# Shaping a minibinder against a bacterial SnoaL-like protein

The surface covered by the binder lies on the N-terminal helices of a bacterial SnoaL-like domain-containing protein and extends to nearby loops and a strand. The binder has 94 residues and rests mainly on its fourth helix. All structures and binding outcomes here are computer predictions, not measurements.

Target sequence: MNNIQAKQFIDALYTAVDNKDLNFLEGVLADNVKFRIGNYPLIDNKAAVLDANRQFFSSIHSMSHRIDKISHTSNTLWCNGSVDYVRLDGSEHSANFATQLTIEQQKIVDYLVYADLSEL

Starting binder: SDDEIISRLIELFKPIPANGGDDYDEEAVAAFRAYLEENRDVFRATFAKFRERNGIESDNYADLTPKQLMGLFYAVLVAYFQHIFAQDEAEQNQ

The predicted pose of the binder on its target:
Amino acid sequence: MNNIQAKQFIDALYTAVDNKDLNFLEGVLADNVKFRIGNYPLIDNKAAVLDANRQFFSSIHSMSHRIDKISHTSNTLWCNGSVDYVRLDGSEHSANFATQLTIEQQKIVDYLVYADLSEL
Amino acid sequence: SDDEIISRLIELFKPIPANGGDDYDEEAVAAFRAYLEENRDVFRATFAKFRERNGIESDNYADLTPKQLMGLFYAVLVAYFQHIFAQDEAEQNQ
């Protein structure tokens, strides 16, 4: 996979997330995916990851990710950037993030997001 | 027709936000178009499975609602990236 393809995948993932659409995640996550965001506990199965993301999507009005840089080594993709949130009450919040994606057997097995969302 | 739906999927692919605010990458769009043209059987299987999963009786792409079209687009994207990942895995195993 070249850097253009890695960029396309990351862009597609965050476009789906920004649209609060779980269909892309359902298709690309391995059944045994390990998902973590910030300092929240690890979630290690696809159904639970989808449910946690559904609940998060319902807890905010909107989000918009910007990807600054990406890198790709072997079966691992990294990206960093920022995200702008609008809370349900209309107030705004922004965070910086980095994300590791590990691909095995054509599916995401690691989905690890490093961000400080404690003030969201 | 297949040609019509492929054109619509290309138009949906173009506005996927570029990294760092770029519009869209012409090489990326050309690669996606080439994939769809070269893998029409996979695309048709994806559409059939999407219809079954969503209870859609018509096999005519023109009958899809905008929401259903976006759903199909995401299903096609999953197949596209799985194709890329499979090629990458095969290369790493050589």

Mutations are always in the binder. Each design is built from, and compared with, the best so far, called the baseline.

## Design 1: F85K

With F85K, predicted binding worsens sharply. Binder F85 lies against target M1, F9, I103 and Q106, whereas the lysine variant cannot be placed reliably. This largely nonpolar pocket probably offers a charged group little compensation for losing its water.

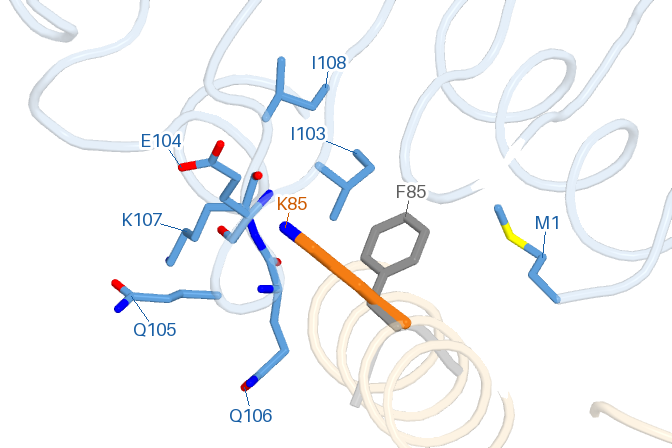
F85K overlaid on the baseline pose near target M1, I103 and Q106, with the old side chain gray, the new one orange and target residues blue. Here and below, any dashes link polar atoms that lie close in one sampled model; the text goes by what most predictions agree on, which may be fewer bonds.

## Design 2: F85L

F85L greatly destabilizes the modelled complex. Leucine still meets target M1, I103 and Q106 but misses F9, and binder F13 and I84 lose packing too. Hydrophobicity alone seems insufficient without the ring's reach and shape.

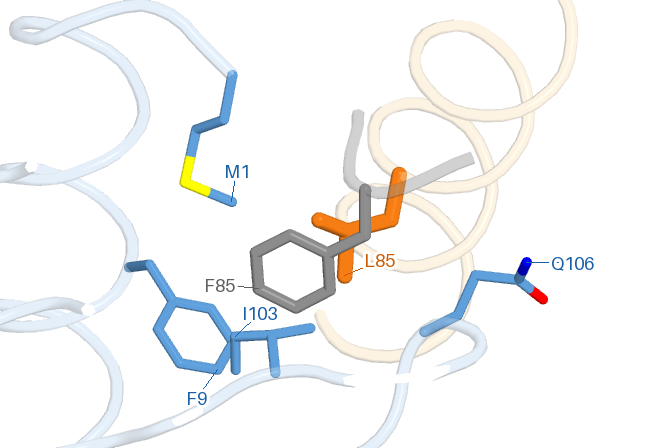
F85L among target M1, F9, I103 and Q106.

## Design 3: N19G, A31E and Y74R

Together, N19G, A31E and Y74R help predicted binding, and all three enter the baseline. Binder R74 gives up tyrosine's contacts with target A16 and N19, but keeps F24, adds N23 and forms a salt bridge with D21, whose negative charge suits arginine.

Binder G19 loses asparagine's contacts with target K7 and D11, while binder E31 just brushes the target's N-terminal region. No single mutation can be credited.

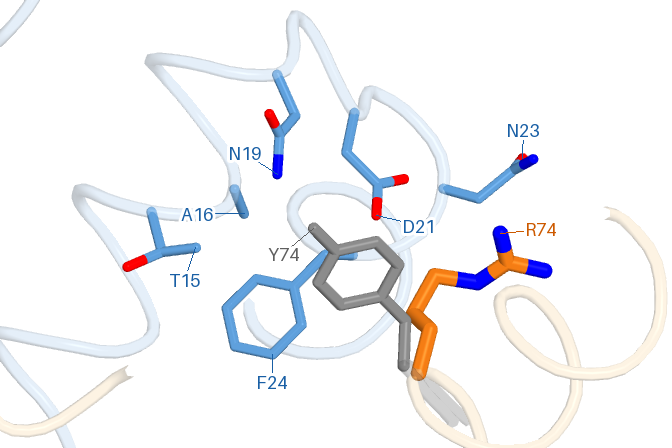
Y74R beside target D21, N23 and F24.

## Design 4: E27R, F85L and E89D

With E27R, F85L and E89D, predicted binding falls steeply. In the baseline, binder E27 touches target I4, binder F85 fills its pocket, and binder E89 hydrogen-bonds to target Q105 and Q106. The variant has no dependable placement. F85L is damaging alone and probably contributes, but the others' shares are unknown.

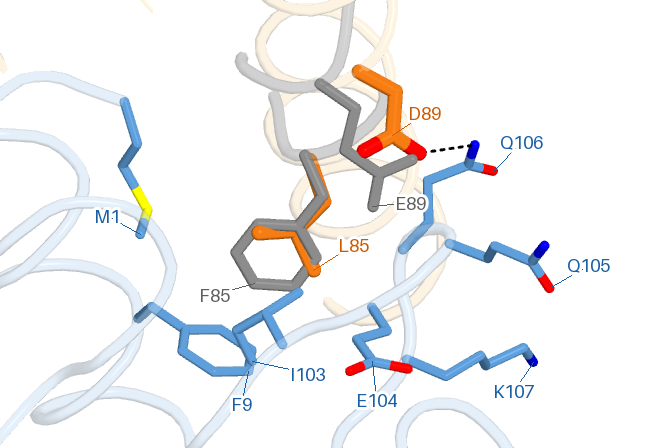
F85L and E89D near target F9, I103, Q105 and Q106.

## Design 5: P17T

P17T stabilizes the modelled complex and is carried forward. In the binder's first helix, proline and threonine alike only graze target K7 and D11. Target Q8 changes hydrogen-bond partner from the backbone of binder A28 to binder E31. Removing proline may relax the helix, but the contacts do not clearly explain the gain.

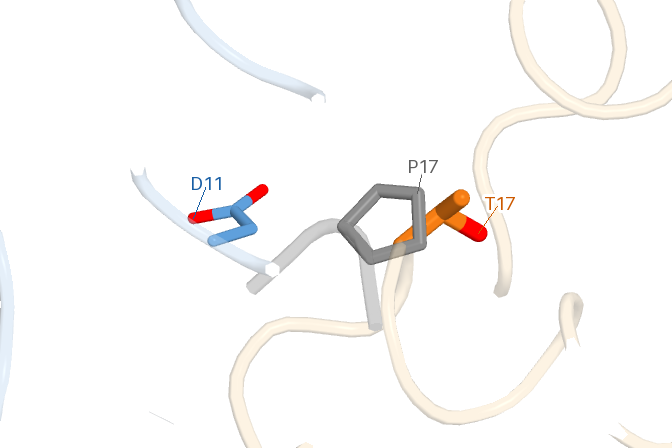
P17T near target D11.

## Design 6: I84Q

I84Q hurts predicted binding badly. Binder I84, on the fourth helix, rests against target M1 and Q5. Glutamine keeps Q5 and hydrogen-bonds to target Q8 but loses M1. The new bond apparently cannot replace nonpolar packing against methionine.

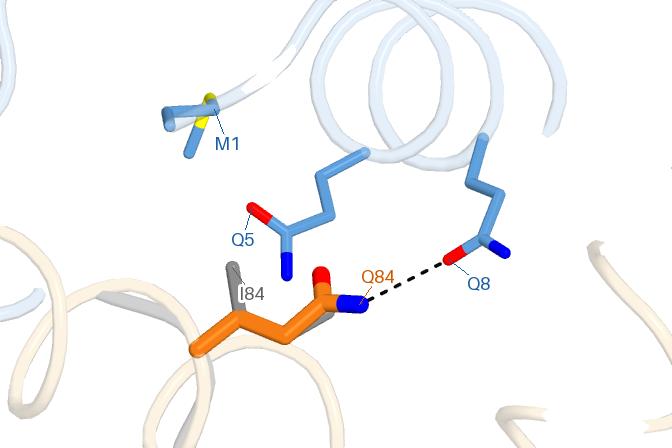
I84Q beside target M1, Q5 and Q8.

## Design 7: I16M, Y80M and A86S

With I16M, Y80M and A86S, predicted binding worsens. Binder M16 retains target A12 and T15 but loses D11, and binder M80 forfeits tyrosine's hydrogen bond and packing with target Q8. Binder S86 touches target Q106 as alanine does. New bonds to target K7 seem not to offset the losses, for which no one mutation can be blamed.

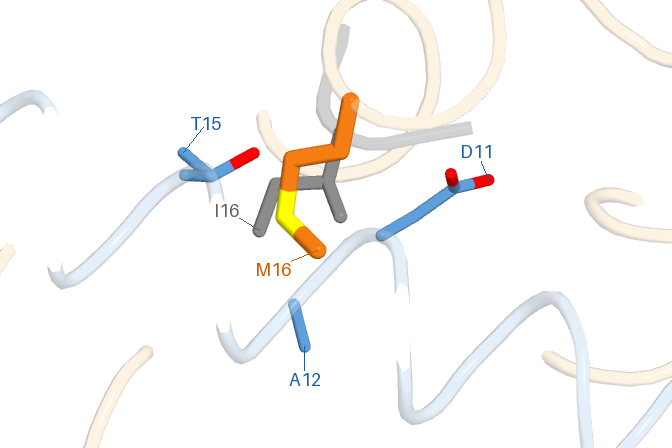
I16M against target D11, A12 and T15.

## Design 8: F32L

F32L yields a more stable modelled complex and joins the baseline. Binder F32, in the second helix, has no persistent target contact, and leucine only skims target Q8. However, Q8 regains its bond to the backbone of binder A28, and binder E31 now packs against it instead of hydrogen-bonding. The smaller side chain may let this helix settle better.

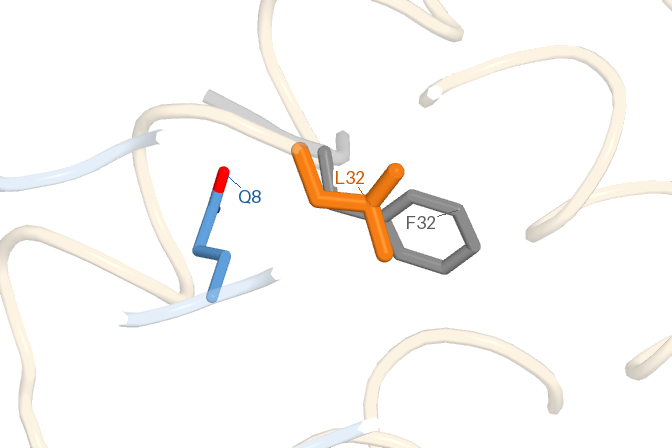
F32L near target Q8.

## Design 9: F13Y

F13Y is predicted to hurt binding. Binder F13, in the first helix, presses against target Q8, which tyrosine scarcely reaches. Binder E31 and Y80 also lose their packing there, and E31 loses its hydrogen bond to target Q5. The added hydroxyl may disturb this cluster.

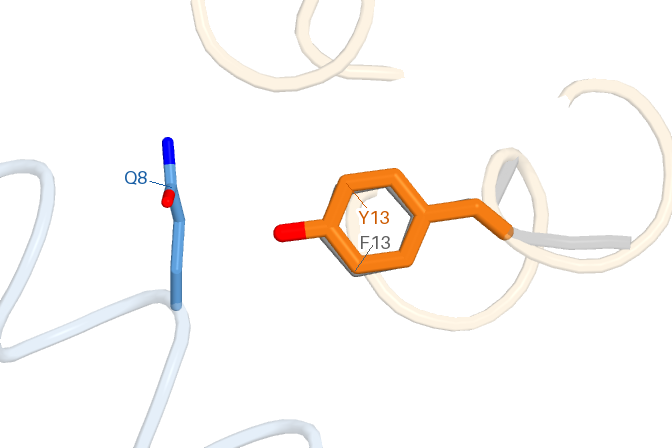
F13Y beside target Q8.

## Design 10: F85R

With F85R, predicted binding is far weaker. The ring's contacts with target M1, F9, I103 and Q106 give way to an uncertain binding arrangement. As with lysine, a charged side chain appears ill suited to this pocket.

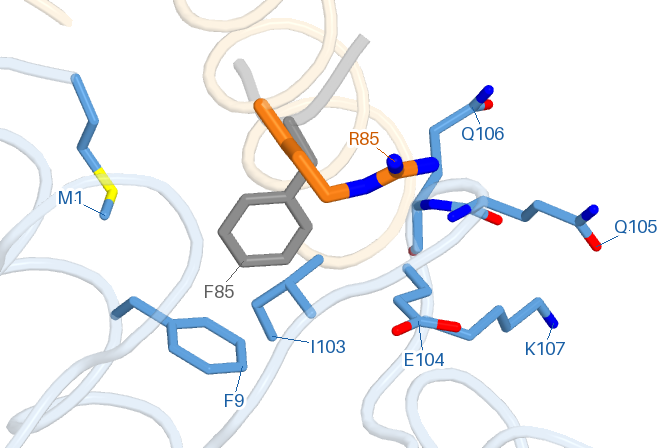
F85R overlaid on the baseline pose near target M1, F9, I103 and Q106.

## Design 11: M70K

M70K leaves the predicted stability of the complex about the same and is not retained. Although this position belongs to the binder's fourth helix, neither side chain engages the target, which probably explains the tolerance.

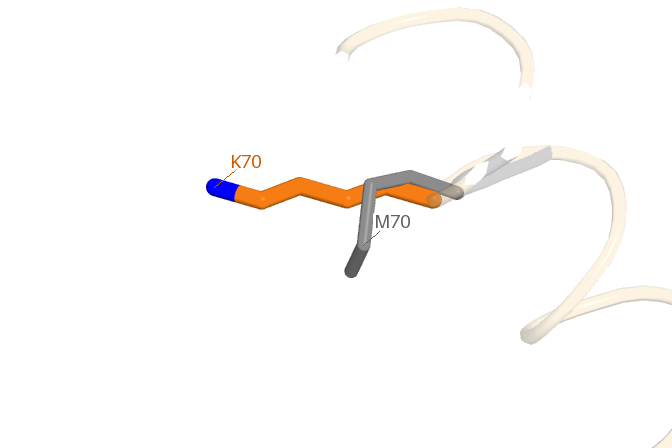
M70K, with no target residue close enough to draw.

## Design 12: I84Q

Evaluated on the baseline that now includes F32L, I84Q again does great harm to predicted binding. Glutamine once more trades packing on target M1 for a hydrogen bond to target Q8, strengthening the inference that this position needs a nonpolar side chain.

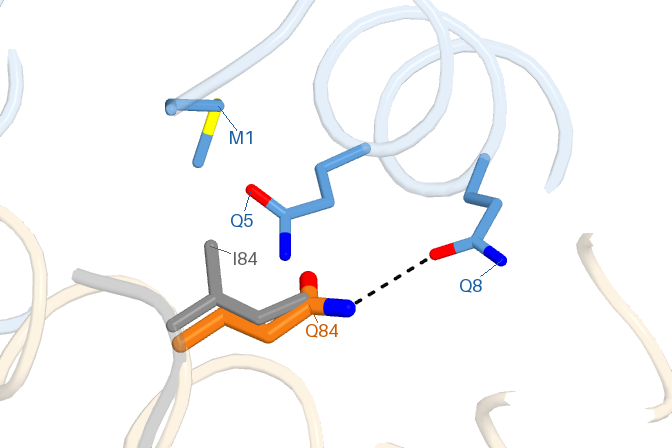
I84Q among target M1, Q5 and Q8.

## Design 13: E89M

With E89M, predicted binding declines. Binder E89, late in the fourth helix, lies against target Q105 and Q106 and hydrogen-bonds to their backbone. Methionine makes no lasting contact, presumably because it lacks the oxygen atoms that hold this loop.

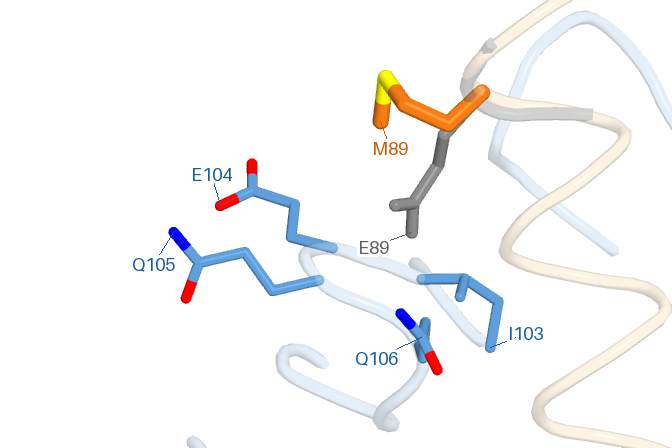
E89M near target Q105 and Q106.

## Design 14: E52K

E52K has little effect on the stability of the modelled complex, and the baseline stands. Neither residue at this third-helix position holds a target contact, so the charge reversal probably goes unfelt at the interface.

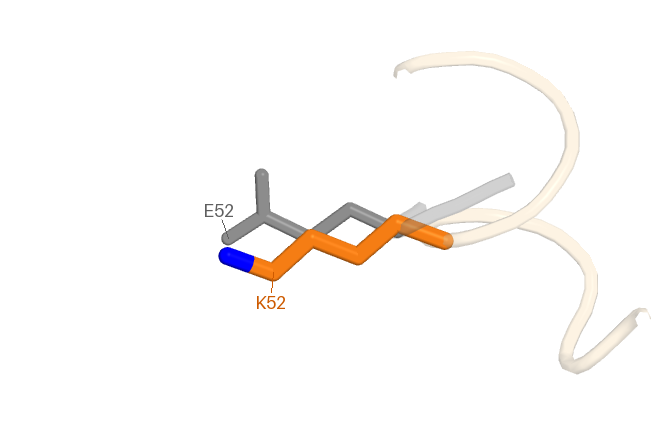
E52K, with no target residue within drawing range.

## Design 15: E31D

E31D hurts predicted binding severely. Binder E31 hydrogen-bonds to target Q5 and lies along Q8, whereas aspartate merely brushes target I4. Binder A28, Y80 and F81 lose contacts as well. The charge is unchanged, so the shorter side chain is the likely cause.

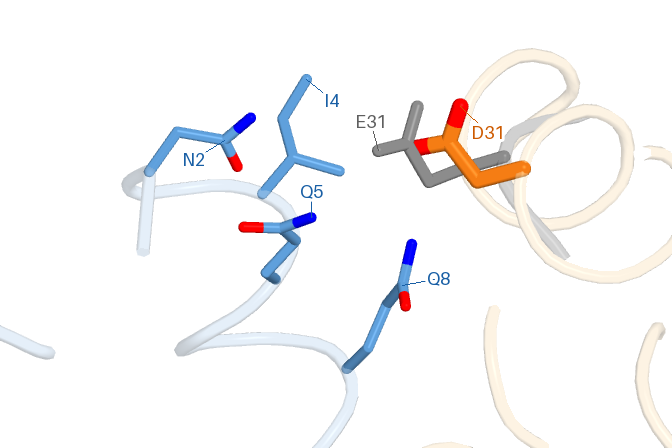
E31D near target I4, Q5 and Q8.

## Design 16: F81D

With F81D, predicted binding drops sharply. Binder F81 projects from the fourth helix among target Q8, F9, A12 and F24, while the aspartate variant finds no convincing fit. Losing the ring and bringing a charge into this mostly hydrophobic patch are probably both costly.

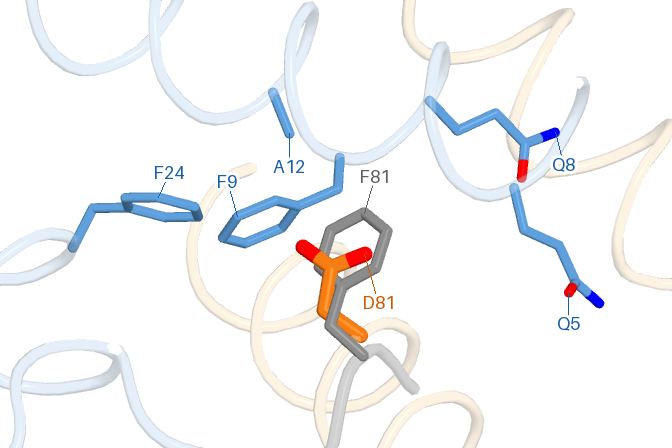
F81D facing target Q8, F9, A12 and F24.

## Design 17: F13Y, D22E and H83F

F13Y, D22E and H83F together destabilize the modelled complex. Binder Y13 replaces packing on target Q8 with a hydrogen bond, but binder E31 again loses its hold on target Q5 and Q8. Binder positions 22 and 83 make no regular target contact before or after. F13Y, unfavorable alone, is the likeliest cause, though the others cannot be excluded.

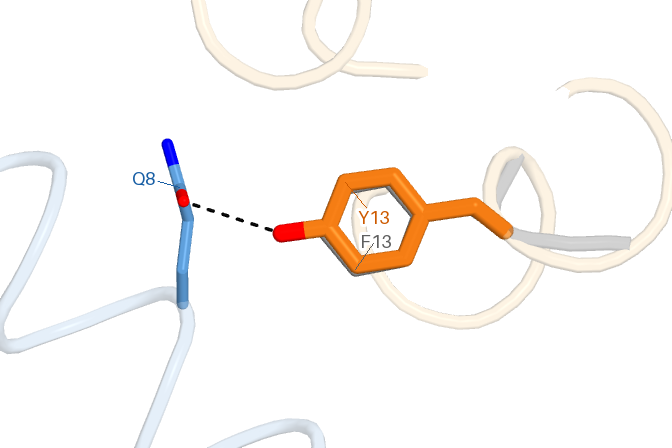
F13Y next to target Q8.

## What the target wants from a binder

Design 8 is the best overall. It carries P17T, N19G, A31E, F32L and Y74R, and is predicted to bind far better than the starting binder, through a confidently modelled interface.

Final binder: SDDEIISRLIELFKPITAGGGDDYDEEAVAELRAYLEENRDVFRATFAKFRERNGIESDNYADLTPKQLMGLFRAVLVAYFQHIFAQDEAEQNQ

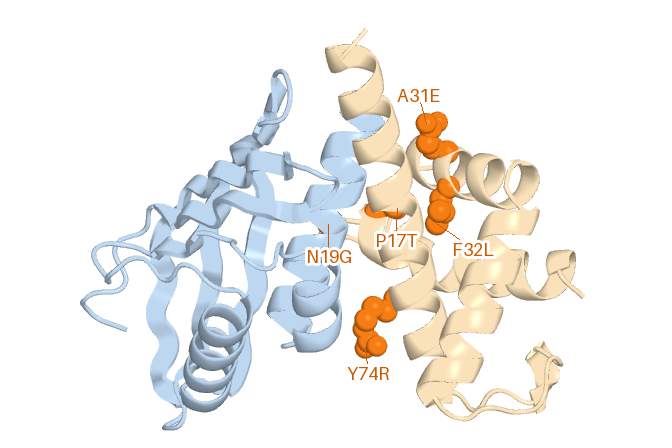
The final complex, with the target pale blue, the binder pale orange and side chains that differ from the start as orange spheres.

The predictions favor a hydrophobic face on the binder's fourth helix: phenylalanine at 81 against target F9, A12 and F24, isoleucine at 84 against target M1, and phenylalanine at 85 against target M1, F9 and I103. Around it, they favor long charged side chains, with binder E31 reaching target Q5 and binder E89 holding the backbone of target Q105 and Q106. Binder R74 complements target D21, although its benefit is never isolated. Binder F13, A28, E31 and Y80 gather around target Q8, an arrangement that leucine at binder position 32 may assist.

The predictions argue against aspartate at binder position 81, positive charge or a smaller aliphatic group at 85, and a polar amide at 84. They also disfavor shortening E31, making E89 nonpolar or adding a hydroxyl to F13. On this surface, a new hydrogen bond appears to be a poor exchange for established packing.